An aspartate on a helix of the target, a polyketide cyclase/dehydrase from Bacilli, forms the acidic center of this binding site, with a lysine and an arginine of the starting nanobody paired against it.

Target sequence: MKLTFELSTDLSPQKIWPMYAEITNWYKWESDLESISLEGDFATGTFGQMTLLGQPPLRFELTEVRADKSFCDKTVIPKLGDLYFYHELILRDGHTSVRHSVELIPIEGLDLQKGLDFLQQVFADVPASVSQLVEASR

Starting nanobody (VHH): QLQLVESGGGLVQAGGSLRLSCTASGSTGAMGWFRQGPGKEREFVASIKMASGSTYYVDSVKGRFTISRDNAKNTLYLQMNSLKSEDTAVYYCAARLLFSDEGDFHWGKGTRVTVSS

That aspartate is Asp125, numbering each chain sequentially, with no antibody scheme. Target Glu30 and Asp32 extend the acidic patch, while Leu52, Leu58 and Val122 form a hydrophobic one. All structures and binding effects here are computed, so they are plausible estimates and not measurements. Each round compares a variant with the reference, the best design up to that point.

## Round 1: K49R

K49R replaces binder Lys49, which forms salt bridges with target Glu30 and Asp125, lies against Ala128 and hydrogen-bonds to Ser129. The swap is predicted to render the binder far less potent. No reliable pose emerges. Since the charge is preserved, arginine's larger head may fit poorly in this version of the interface.

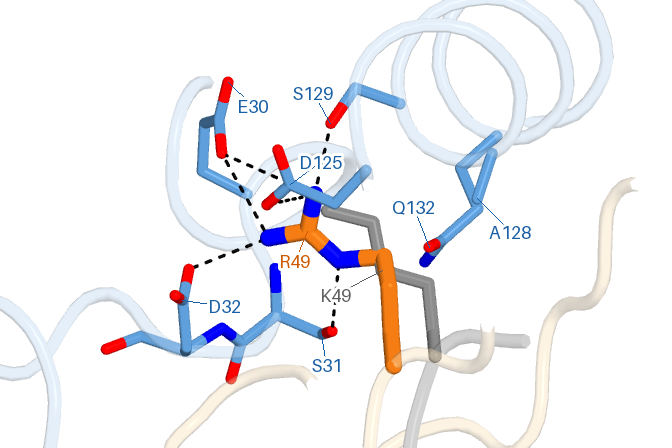
K49R near target Glu30, Asp125 and Ser129, with the old side chain gray, the new one orange and target residues blue. Only one of the repeated predictions is pictured each time, with dashes for its possible hydrogen bonds; the description keeps to bonds found in a majority of the models.

## Round 2: G29L

G29L adds a side chain at binder Gly29, which only grazes target Ser31, Asp32 and Leu53. Computed binding is much weaker. The binder cannot be placed with confidence; leucine may crowd the target, or the binder loop may need glycine's flexibility.

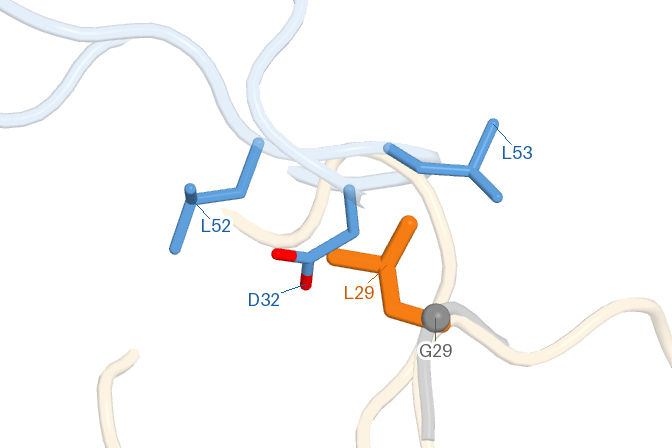
G29L laid onto the earlier design's pose, beside target Asp32, Leu52 and Leu53.

## Round 3: F105G

F105G removes the ring of binder Phe105, which rests on target Asp117 and Gln121. Following the swap, the modelled complex shows greatly improved binding, and this design becomes the reference.

Gly105 hardly reaches Gln121, but the backbones of binder Arg42 and Arg96 gain hydrogen bonds to target Gln120 and Gln55, respectively. Binder Phe99 and Trp107 give up some contacts. Removing the ring probably lets the surrounding surface settle better against the helix.

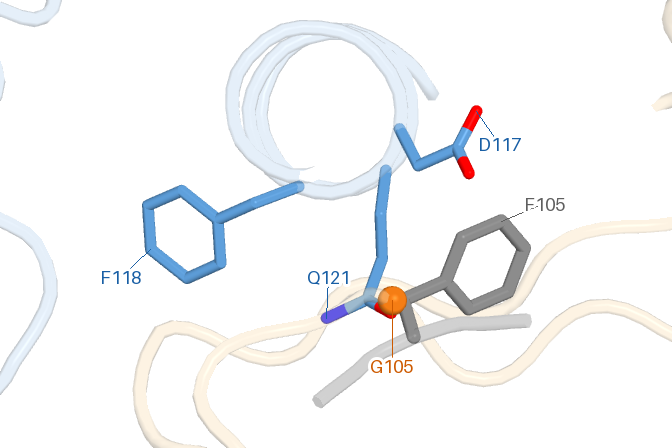
F105G beside target Asp117, Phe118 and Gln121.

## Round 4: S47F+K49F

S47F+K49F replaces binder Ser47, hydrogen-bonded to the backbone of target Ala124, and Lys49, paired with Glu30 and Asp125. The predicted outcome is a steep decline in binding. No dependable pose results. Trading polar groups for bulky rings beside an acidic patch is a likely cause, though neither swap can be singled out.

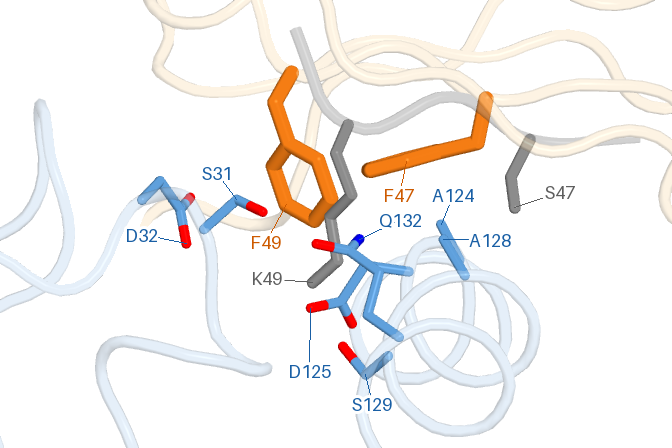
S47F+K49F near target Ala124, Asp125, Ala128 and Ser129.

## Round 5: L97R

L97R puts a charge at binder Leu97, which lies against target Gln55 and Gln121. By prediction, it is essentially a non-event for binding, and the reference keeps leucine. Arg97 still leans on Gln121, though no longer on Gln55, suggesting that its long aliphatic stem is an adequate stand-in.

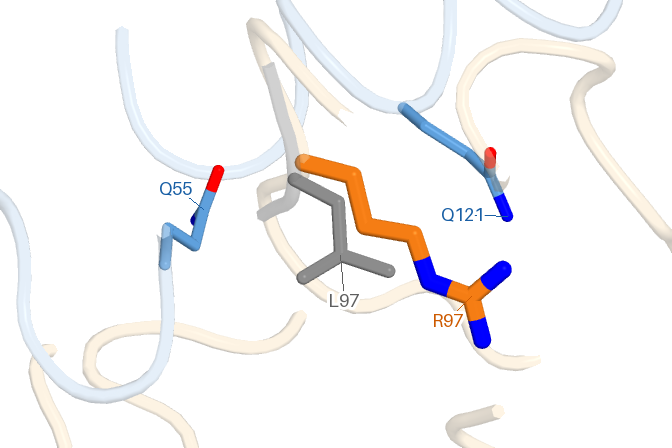
L97R beside target Gln55 and Gln121.

## Round 6: L97A

L97A shortens the same binder leucine, cutting back the surface it offers to target Gln55 and Gln121. This renders the binder less potent in the prediction. Ala97 touches target Phe118 and Gln121 and hydrogen-bonds through its backbone to Gln55 and Gln121. However, binder Arg96 loses its backbone bond to Gln55 and its packing on Asp125, so the loop may be rearranging at that neighbor's expense.

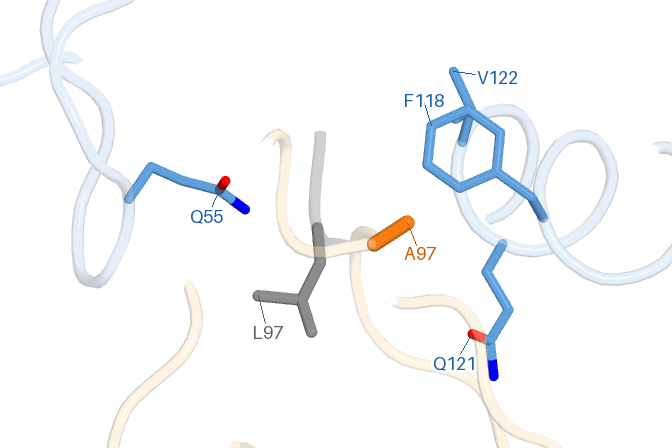
L97A among target Gln55, Phe118, Gln121 and Val122.

## Round 7: K49R+L97R

K49R+L97R combines earlier swaps at binder Lys49, paired with target Glu30 and Asp125, and Leu97, resting on Gln55 and Gln121. Computed binding is tighter, and both arginines join Gly105 in the reference.

Arg49 keeps the Asp125 salt bridge, leaves Glu30, and reaches target Ser31 and the backbone of Trp29. Arg97 makes only glancing contact. Binder Ala30 and Arg96 gain hydrogen bonds to target Asp32 and Ser31, respectively, although Arg96 loses its Asp32 salt bridge. Since L97R alone changes little, Arg49 probably helps by engaging this target loop. The contrast with round 1 suggests that it depends on Gly105, Arg97 or both.

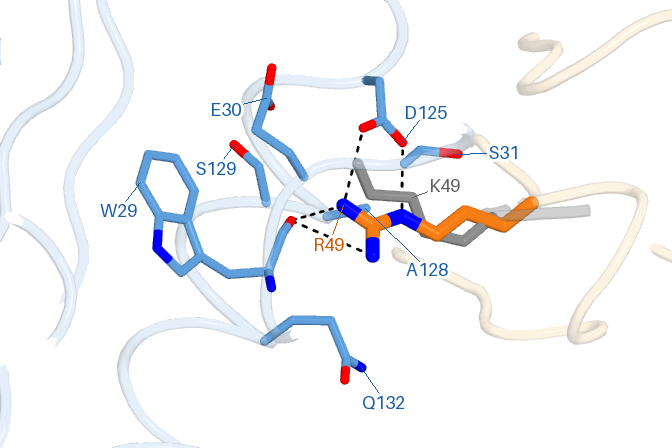
K49R near target Trp29, Glu30, Ser31 and Asp125.

## Round 8: S47D+D104G

S47D+D104G alters lightly engaged binder residues: Ser47 now skims target Ala124 and Ala128, and Asp104 skims Lys114. Following the pair, the complex shows impaired predicted binding. Asp47 contacts target Pro127 and Ala128, while Gly104 makes little contact. Binder Arg49 loses its salt bridge to Asp125, perhaps diverted by the new acid nearby, but D104G could also contribute.

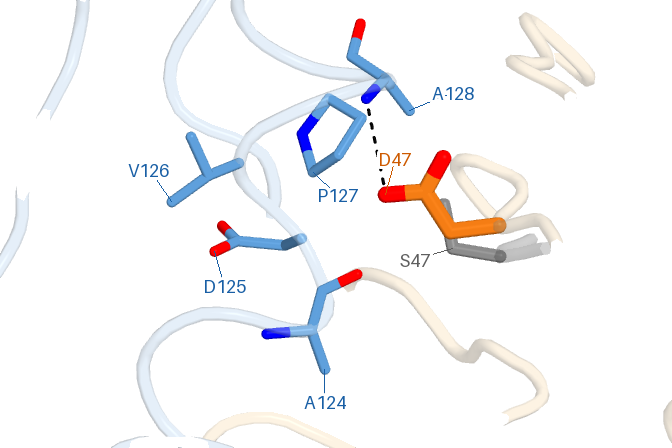
S47D beside target Ala124, Asp125, Pro127 and Ala128.

## Round 9: R97H+L98W

R97H+L98W changes binder Arg97, loosely next to target Gln55 and Gln121, and Leu98, now nestled against target Leu52, Leu58, Phe85 and Val122. The computed outcome is a large decline in binding. There is no trustworthy pose to inspect. Tryptophan may be too big for the hydrophobic patch, but its effect cannot be separated from histidine's.

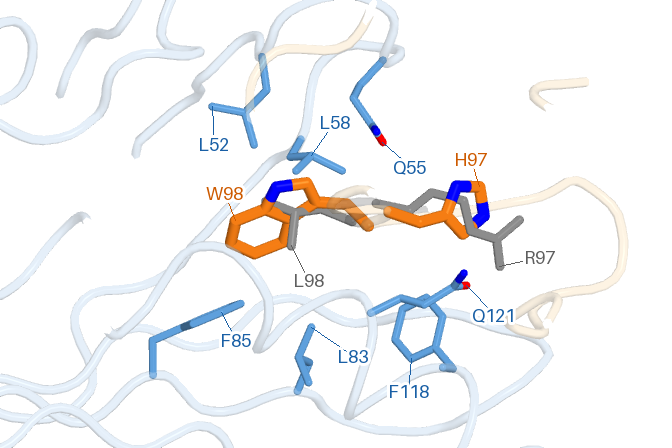
R97H+L98W near target Leu52, Gln55, Leu58, Phe85 and Gln121.

## Round 10: L98N

L98N exchanges binder Leu98, on that same patch and backbone-bonded to target Gln55, for a polar residue of similar size. The prediction makes it a heavy loss for binding. The binder's placement becomes uncertain, plausibly because an amide is costly to strip of water among nonpolar side chains.

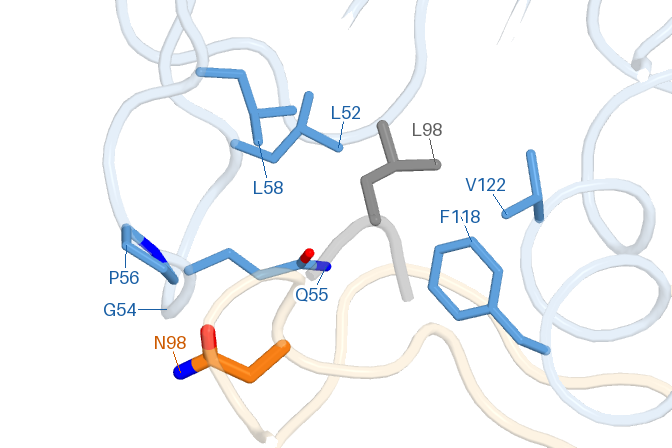
L98N laid onto the earlier design's pose, near target Leu52, Gln55, Leu58 and Val122.

## Round 11: Y56K

Y56K replaces binder Tyr56, which lies across target Phe5, Pro127, Ala128 and Ser131. The swap is expected to leave the binder far less potent. No convincing pose is found. A flexible, charged lysine is presumably a poor substitute for a ring on this largely nonpolar surface.

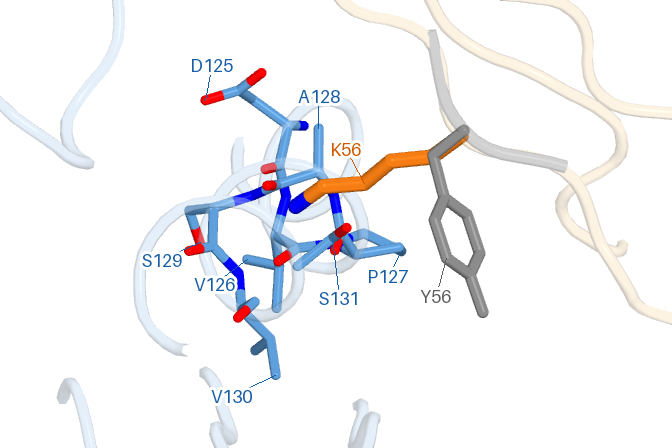
Y56K laid onto the earlier design's pose, beside target Pro127, Ala128 and Ser131.

## Round 12: S54E+F99Y

S54E+F99Y modifies binder Ser54, just within reach of target Gln132, and Phe99, which sits on Gln55 and Pro56. Computed binding is about the same, and neither swap is kept. Glu54 now rests against Gln132, and Tyr99 retains the old ring's partners. Both positions may be exposed enough to accept extra polar groups.

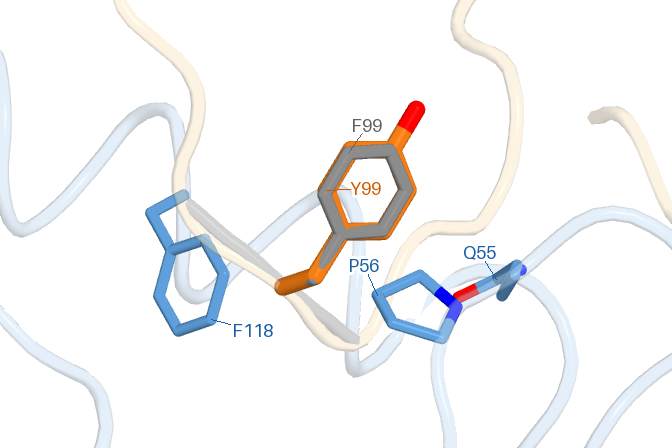
F99Y beside target Gln55, Pro56 and Phe118.

## Round 13: R97D

R97D reverses the charge of binder Arg97, which brushes target Gln55, Phe118, Gln121 and Val122. Following the swap, the modelled complex shows severely impaired binding. Asp97 makes a backbone hydrogen bond to Gln121, but binder Leu98 comes off target Leu52, and binder Ala30 loses its bond to Asp32. A short acid may unsettle the loop and suit this acidic site poorly.

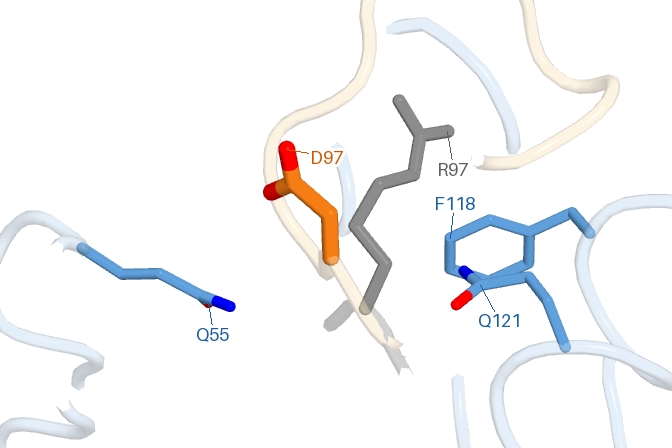
R97D beside target Gln55, Phe118 and Gln121.

## Round 14: Y56M

Y56M puts a flexible hydrophobic chain where binder Tyr56 covers target Phe5, Pro127, Ala128 and Ser131. The outcome is a decline in predicted binding. Met56 keeps all those partners and adds target Leu7, so the contacts do not explain the result. The drop is milder than with lysine, suggesting that hydrophobicity supplies part of what the ring offers.

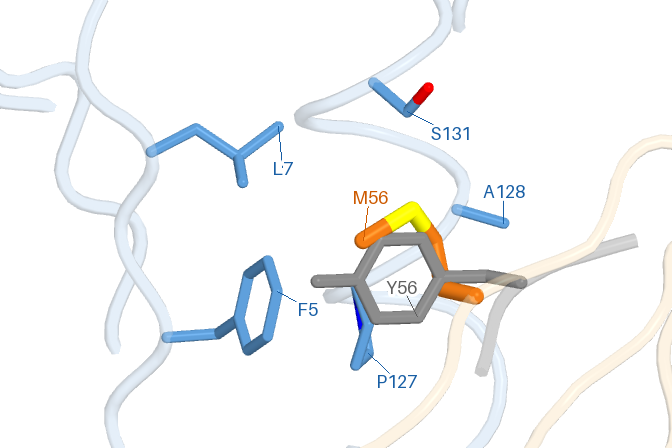
Y56M among target Phe5, Leu7, Pro127, Ala128 and Ser131.

## Round 15: G105F

G105F restores the original ring at binder Gly105, which scarcely meets target Asp117 and Gln121. As modelled, this is a major loss for binding. Phe105 now lies against target Leu80 and Phe118, while binder Tyr56, Arg96 and Phe99 lose contacts with Ser131, Ser31 and Gln55, respectively. In line with round 3, the ring seems to gain local packing at the cost of the wider fit.

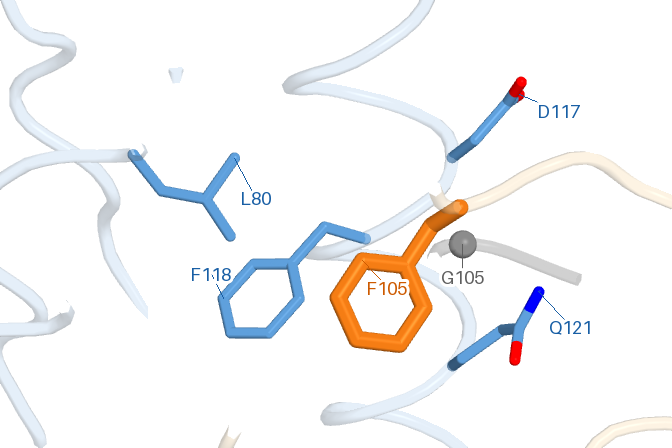
G105F near target Leu80, Asp117, Phe118 and Gln121.

## Round 16: G105H

G105H places a smaller, more polar ring at binder Gly105, next to target Asp117 and Gln121. It is predicted to render the binder much less potent. No pose is well supported, which hints that the trouble here is bulk more than hydrophobicity.

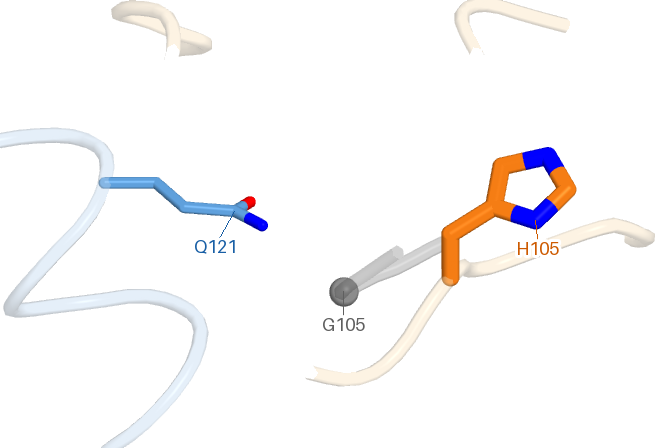
G105H beside target Gln121.

## Round 17: G105R

G105R introduces a long, positive side chain where binder Gly105 skirts target Asp117 and Gln121. Computed binding is far weaker. The binder adopts a different pose, in which Arg105 forms a salt bridge with target Glu34. The original arrangement probably has too little room for arginine.

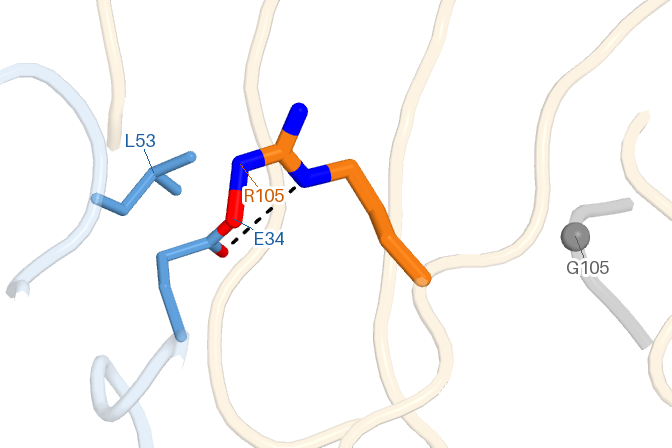
G105R near target Glu34 and Leu53, with the old binder laid onto the new pose.

## The resulting design

The best design overall is the round 7 reference, K49R+L97R+F105G, which is predicted to bind far better than the start and has a confidently modelled interface.

Final sequence: QLQLVESGGGLVQAGGSLRLSCTASGSTGAMGWFRQGPGKEREFVASIRMASGSTYYVDSVKGRFTISRDNAKNTLYLQMNSLKSEDTAVYYCAARRLFSDEGDGHWGKGTRVTVSS

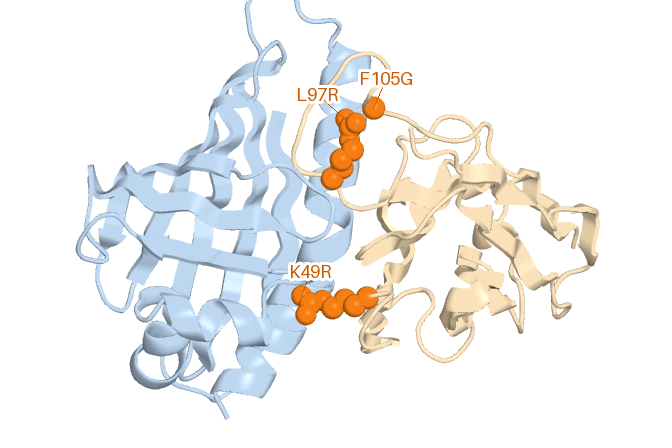
The whole final complex, with the target pale blue, the binder pale orange and the side chains that differ from the start as orange spheres.

## What this target wants

The predictions favor positive side chains facing the acidic patch. Binder Arg96 pairs with target Glu30 and Asp125, and Arg49 with Asp125, although arginine beats lysine at 49 only in the design that also has Gly105 and Arg97. Further along the helix, binder Arg42 pairs with target Asp117, and binder Phe34, Phe44 and Trp107 supply aromatic packing. The roles of these helix contacts and of Arg96 rest on the modelled structure alone, since no round varies them.

The nonpolar surfaces favor leucine at binder position 98, against target Leu52, Leu58, Phe85 and Val122, and tyrosine at 56, over target Phe5 and Pro127. Binder position 105 does best as glycine. Position 97 accepts leucine or arginine, and 54 and 99 tolerate glutamate and tyrosine together.

On the binder, the predictions argue against bulk at 105, leucine at 29, asparagine at 98, alanine or aspartate at 97, and lysine or methionine at 56. They also disfavor S47F+K49F, S47D+D104G and R97H+L98W, each judged only as a pair.